Interviewer: The target is an acylphosphatase from Methanosarcinales, with this sequence: MHDKYFNISVIGNVQDIGFRKFVESTANSYHVTGYVFNDQNGSVKMLCAGQVELLNTFFDAVQTRPPQGTSIEQFIKTEIPIPEDIDLNVPDQFLKLGTDELADIGRKLDTGIGLLKTLPQIEESVSALPEIKTGIDTLNSKFDDFRTDQREHNKRMDEHNKRMEERKKRMDEHNKRMEEHNERMEERNKRMDEHNKRMEEHNEQLTQILQKLAEK

The starting minibinder is: SELVDRLDELADDPEFLRFLIEHMDTSTEAGEAARRYARAVLMAYQLGLESLREPAKLNLITALIIYAAESQ

Designer: Every structure and binding outcome here is predicted rather than measured.

Interviewer: What does A40V, in the binder's third helix, do?

Designer: Computed binding goes down, so the start remains the running best. Ala40 rests against the target's Tyr35 and hydrogen-bonds to it through the backbone. Valine keeps the contact but loses that bond, and the binder's Arg39 loses its hydrogen bond to target Asn89. A branched side chain may be too bulky for so close an approach.

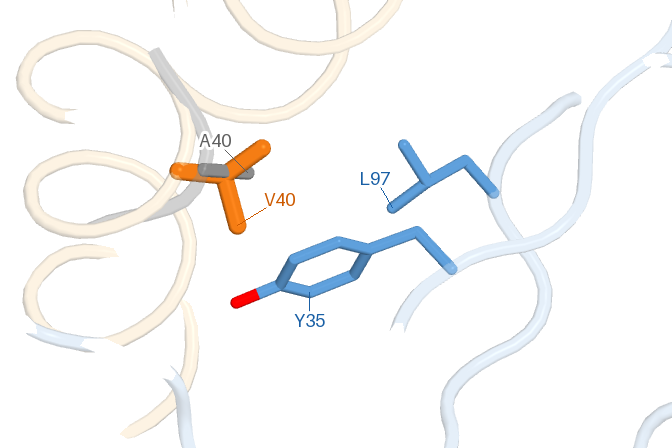
A40V beside target Tyr35 and Leu97, with the old side chain gray, the new one orange and target residues blue. Only one of the repeated predictions is pictured each time, with dashes for its possible hydrogen bonds; the text goes by what most predictions agree on, which may be fewer bonds.

Interviewer: What about L3M, in the first helix?

Designer: The mutant scores about level with the running best, and leucine stays. Leu3 lies against target Lys133 and Ile136. The longer, more flexible methionine also reaches Val126 and Ile132, but covering more of this hydrophobic patch brings no predicted benefit.

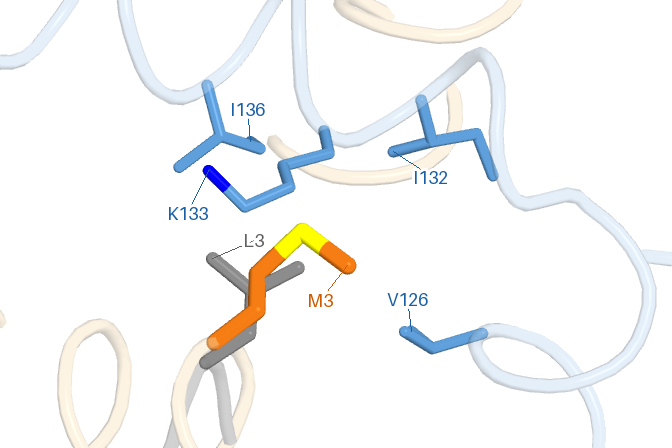
L3M with target Val126, Ile132, Lys133 and Ile136.

Interviewer: And A56R, in the fourth helix?

Designer: It is predicted to bind far more weakly and is dropped. Ala56 only grazes target Leu97. With arginine, the binder cannot be placed reliably, so there are no new contacts to interpret. Perhaps a long, charged side chain has no room there.

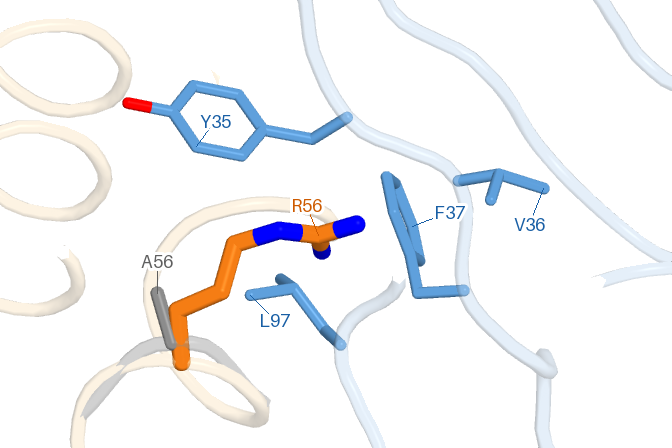
A56R laid onto the earlier design's pose, near target Tyr35, Val36, Phe37 and Leu97.

Interviewer: How does Q46V, in the third helix, fare?

Designer: Computed binding falls sharply, so glutamine stays. Gln46 sits against target Ile86 and Leu88 and hydrogen-bonds to the backbone of Asp87 and Asn89. Valine instead meets target Leu47, Ile80, Ile82 and Leu88, and the binder shifts. Its side chain cannot form hydrogen bonds, and hydrophobic contact apparently does not replace the amide's hold on this loop.

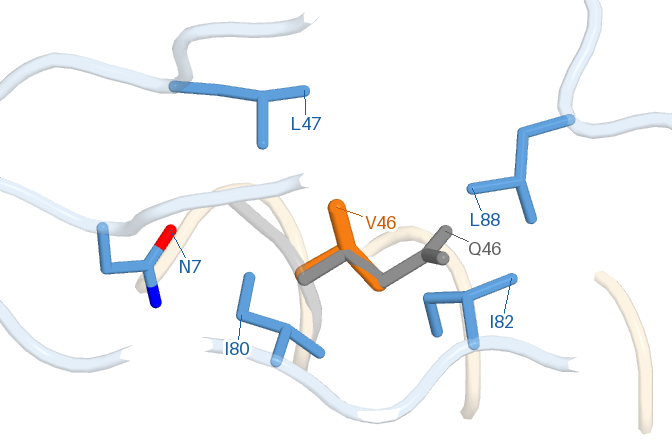
Q46V with the old binder laid onto the new pose, near target Leu47, Ile80, Ile82 and Leu88.

Interviewer: What happens with L64V, in the fourth helix?

Designer: The predicted effect is neutral, and the running best stands. Both leucine and the smaller valine merely brush target Leu139, which suggests this position adds little directly to the interface.

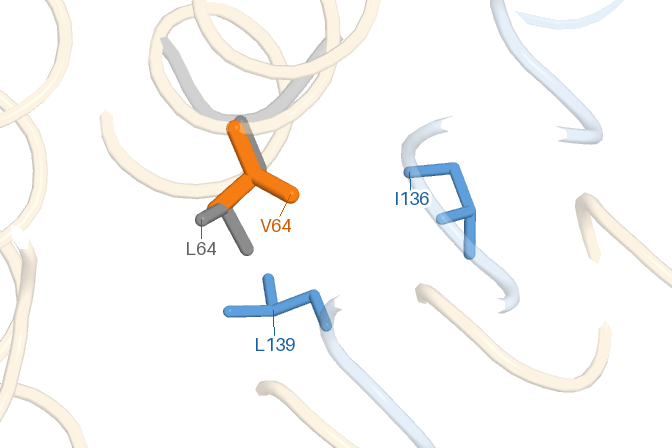
L64V beside target Ile136 and Leu139.

Interviewer: And E15D, in the second helix?

Designer: Computed binding holds about steady, so the mutation is not kept. Aspartate is one carbon shorter than glutamate, but it retains both the negative charge and the contact with target Phe143.

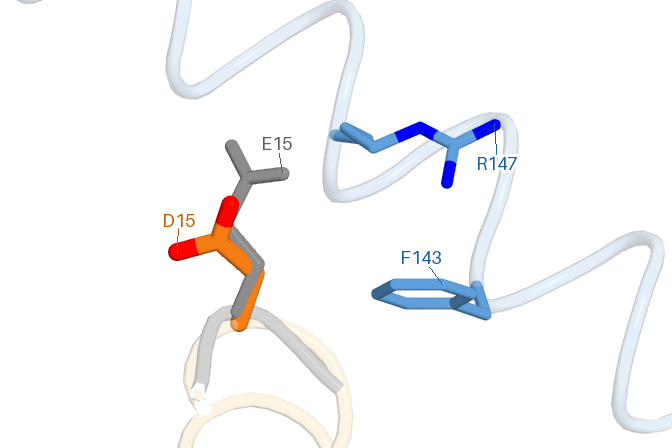
E15D with target Phe143 and Arg147.

Interviewer: What does R36W do in the third helix?

Designer: It is predicted to diminish binding greatly and is set aside. Arg36 leans on target Leu95 and forms a salt bridge with Glu101. Tryptophan gives up the bridge and touches target Pro91, Gln93 and Leu95, while the binder's Met43 loses contact with target Leu88 and Pro91. The large ring may be disturbing how Met43 fits that loop.

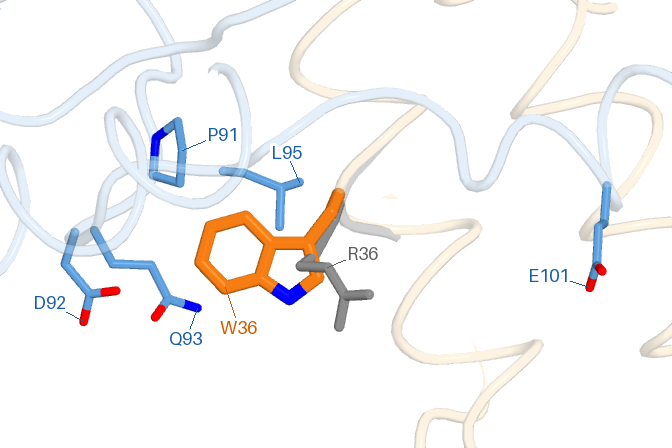
R36W among target Pro91, Gln93, Leu95 and Glu101.

Interviewer: How about F19M, in the second helix?

Designer: It is predicted to bind about as well as the running best, which keeps phenylalanine. Phe19 spans target Lys142, Phe143 and Phe146, whereas methionine meets only Phe146. A flexible hydrophobic side chain seems to suffice, though the contacts don't explain why the loss costs so little.

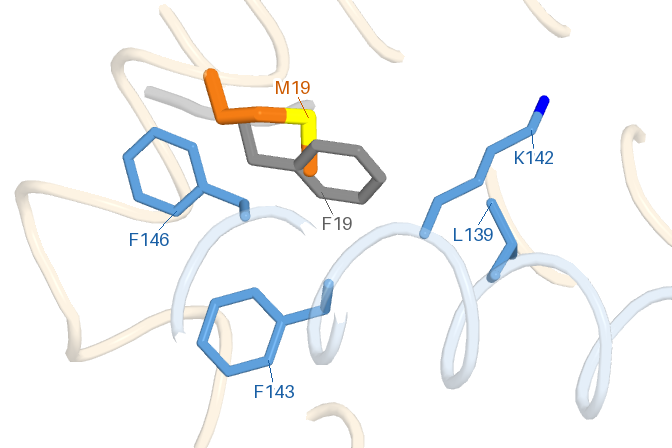
F19M with target Leu139, Lys142, Phe143 and Phe146.

Interviewer: What comes of A40Q, in the third helix?

Designer: This mutant scores far below the running best, so alanine stays. Its contact and backbone hydrogen bond with target Tyr35 both vanish in the mutant, glutamine finds no stable partner, and the binder moves. Since hydrophobic valine and polar glutamine both lower computed binding, size is the likelier problem.

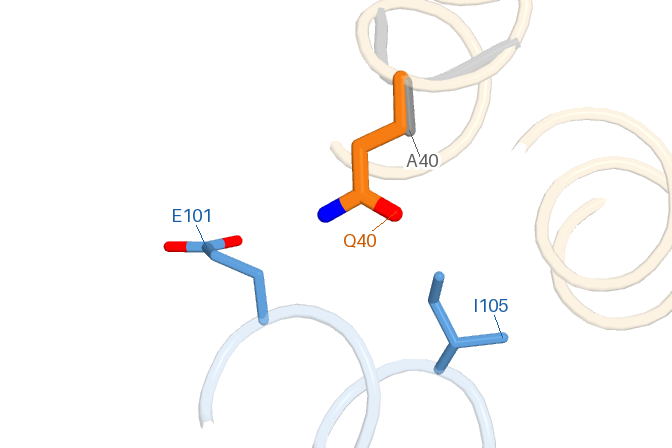
A40Q with the old binder laid onto the new pose, near target Glu101 and Ile105.

Interviewer: And L58I, in the fourth helix?

Designer: Computed binding is essentially unchanged, and leucine is retained. Leu58 lies along target Lys117 and Thr118. Isoleucine, the same size but branched closer to the backbone, also meets target Leu119 and Ile122. This surface appears to accept either shape.

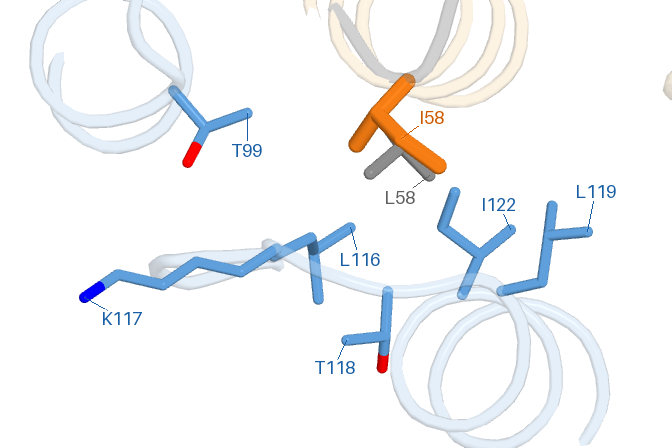
L58I beside target Lys117, Thr118, Leu119 and Ile122.

Interviewer: What about R36K, in the third helix?

Designer: It is predicted to bind more tightly and becomes the running best. Lysine keeps the positive charge and the contact with target Leu95, but loses the salt bridge to Glu101. The binder's Tyr37 also loses its hydrogen bond to that glutamate, while binder Leu20 gains contact with target Leu139. These changes don't clearly explain the gain. They do suggest that the bridge is dispensable and that tryptophan's trouble lies elsewhere, perhaps in its bulk.

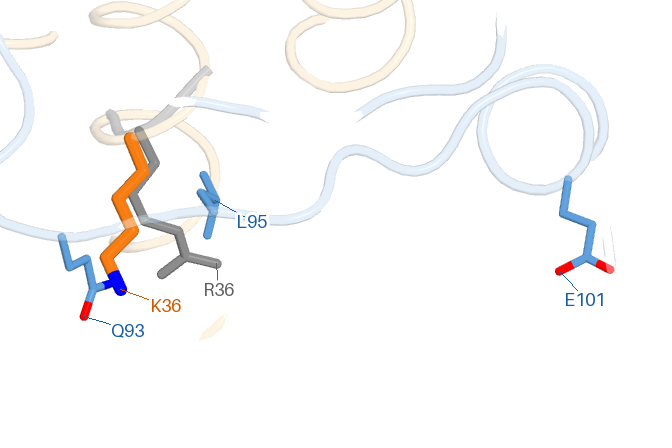
R36K with target Gln93, Leu95 and Glu101.

Interviewer: With Lys36 in place, what does S1N do at the binder's N-terminus?

Designer: It scores about the same as the running best and is not carried forward. Ser1 has no consistent partner in that design. Asparagine touches target Glu123 and hydrogen-bonds to Ser127, but a bond at a chain end, probably mobile and competing with water, may be worth little.

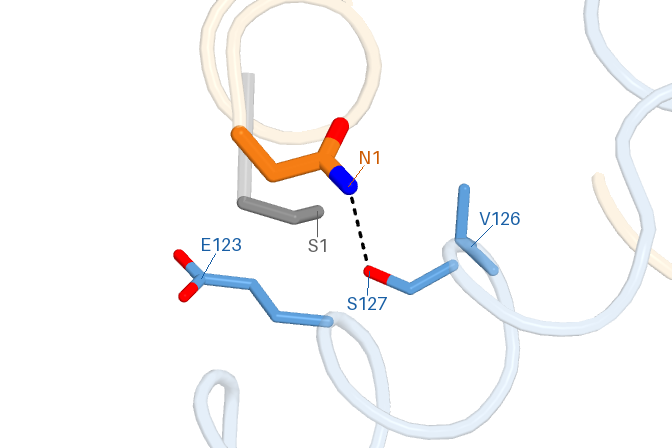
S1N with the old binder laid onto the new pose, near target Glu123, Val126 and Ser127.

Interviewer: How does E15R, in the second helix, turn out?

Designer: The predicted effect is again neutral, so glutamate stays. In the running best, Glu15 rests on target Phe143 and Arg147, while arginine meets Phe146 instead. With both shortening and charge reversal tolerated, this position seems undemanding.

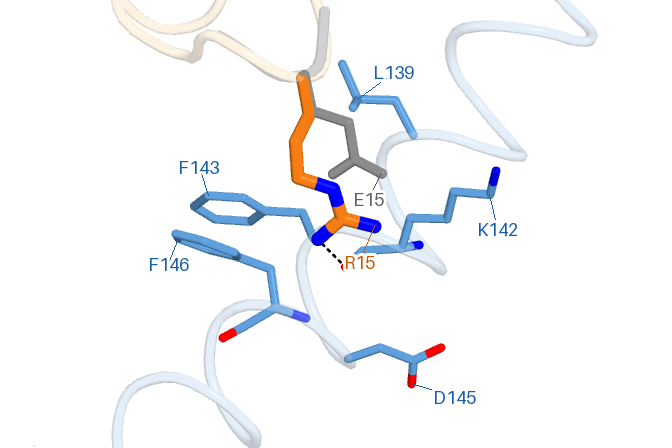
E15R with the old binder laid onto the new pose, near target Lys142, Phe143, Asp145 and Phe146.

Interviewer: And F16Y, next to it?

Designer: Computed binding goes up, and this mutant, which also carries Lys36, becomes the running best. Phe16 sits against target Phe143. Tyrosine preserves that aromatic contact and adds a hydrogen bond to target Asn140, presumably through its hydroxyl. That is a plausible source of the gain, although the binder's Met24 also picks up target Leu139, and its Leu58 picks up target Thr99 and Thr118.

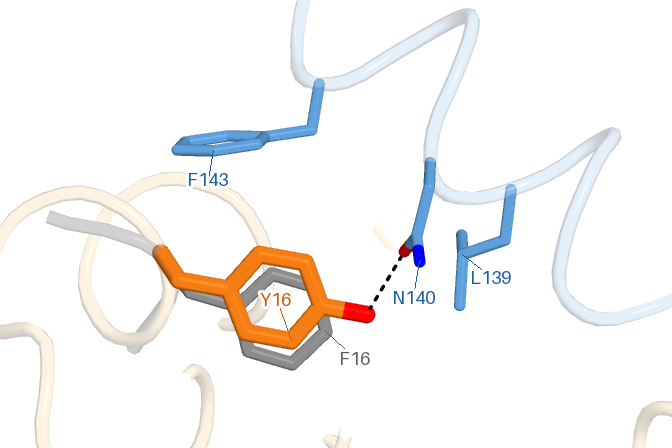
F16Y beside target Leu139, Asn140 and Phe143.

Interviewer: What does A40V do in the third helix on this background?

Designer: The predicted effect is strongly negative, and alanine stays. Valine again touches target Tyr35 without the backbone hydrogen bond, and the binder's Lys36 comes away from target Leu95. The mutations carried forward do not appear to make room for it.

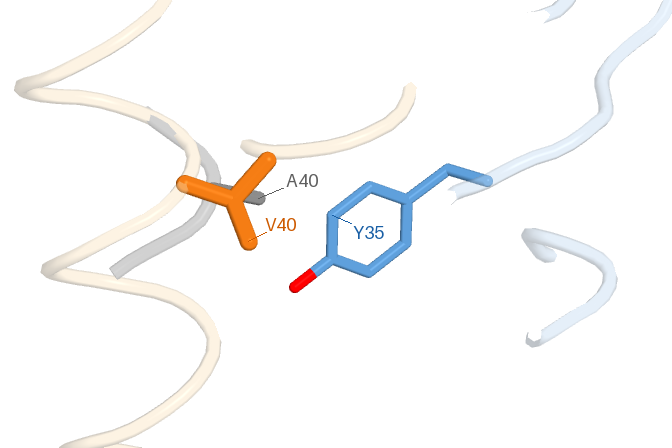
A40V next to target Tyr35.

Interviewer: What about L52G, in the fourth helix?

Designer: It is predicted to bind much more weakly and is discarded. Leu52 nestles against the rings of target Tyr35 and Phe37. Glycine hardly reaches them, the binder shifts, and even its distant Ser1 and Leu3 lose contacts. Removing the side chain probably removes a hydrophobic anchor, and glycine may also loosen the helix.

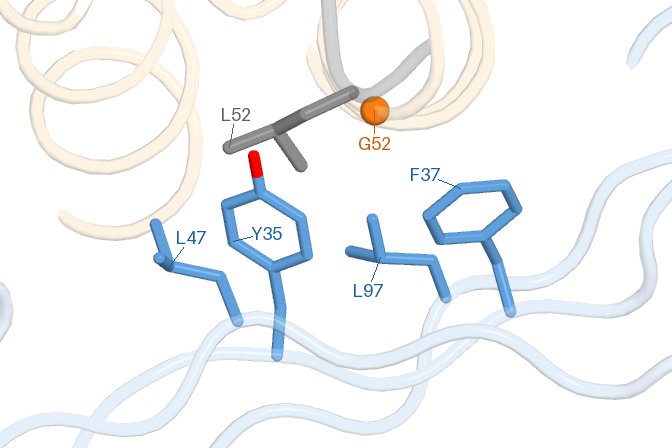
L52G with target Tyr35, Phe37, Leu47 and Leu97.

Interviewer: Which design is best overall?

Designer: The one carrying R36K and F16Y, which is predicted to bind far more tightly than the start, with a confidently modelled interface. Its sequence is: SELVDRLDELADDPEYLRFLIEHMDTSTEAGEAARKYARAVLMAYQLGLESLREPAKLNLITALIIYAAESQ

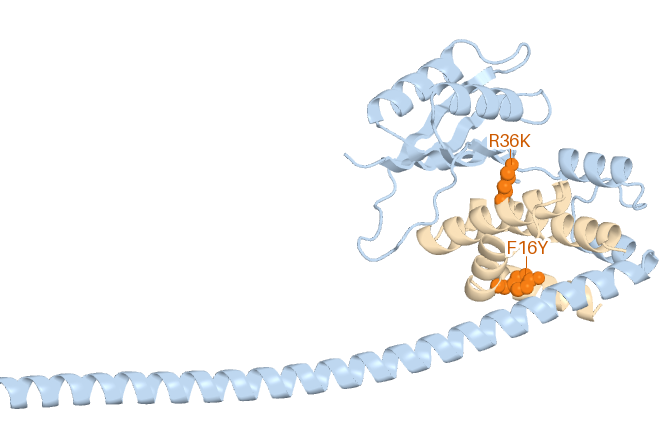
The whole final complex, with the target pale blue, the binder pale orange and the side chains from R36K and F16Y as orange spheres.

Interviewer: So what does this target want from a binder?

Designer: The predictions favor a close fit to its strands and a nearby loop. That means a small alanine at binder position 40 against target Tyr35, a hydrophobic leucine at 52 on target Tyr35 and Phe37, and a glutamine at 46 bonding to the backbone of target Asp87 and Asn89. At 36 they prefer lysine, lying on target Leu95, to arginine or tryptophan. At 16 they favor tyrosine, which engages both target Phe143 and Asn140. The binder's Met43, Ile65 and Ile66 also make hydrophobic contacts in the model, though no mutant tests them.

Binder positions 1, 3, 15, 19, 58 and 64 tolerate the mutations tried, with no predicted gain even where contacts are added. What the predictions argue against is enlarging Ala40, putting arginine at 56 or tryptophan at 36, trading the amide of Gln46 for valine, and stripping Leu52 of its side chain.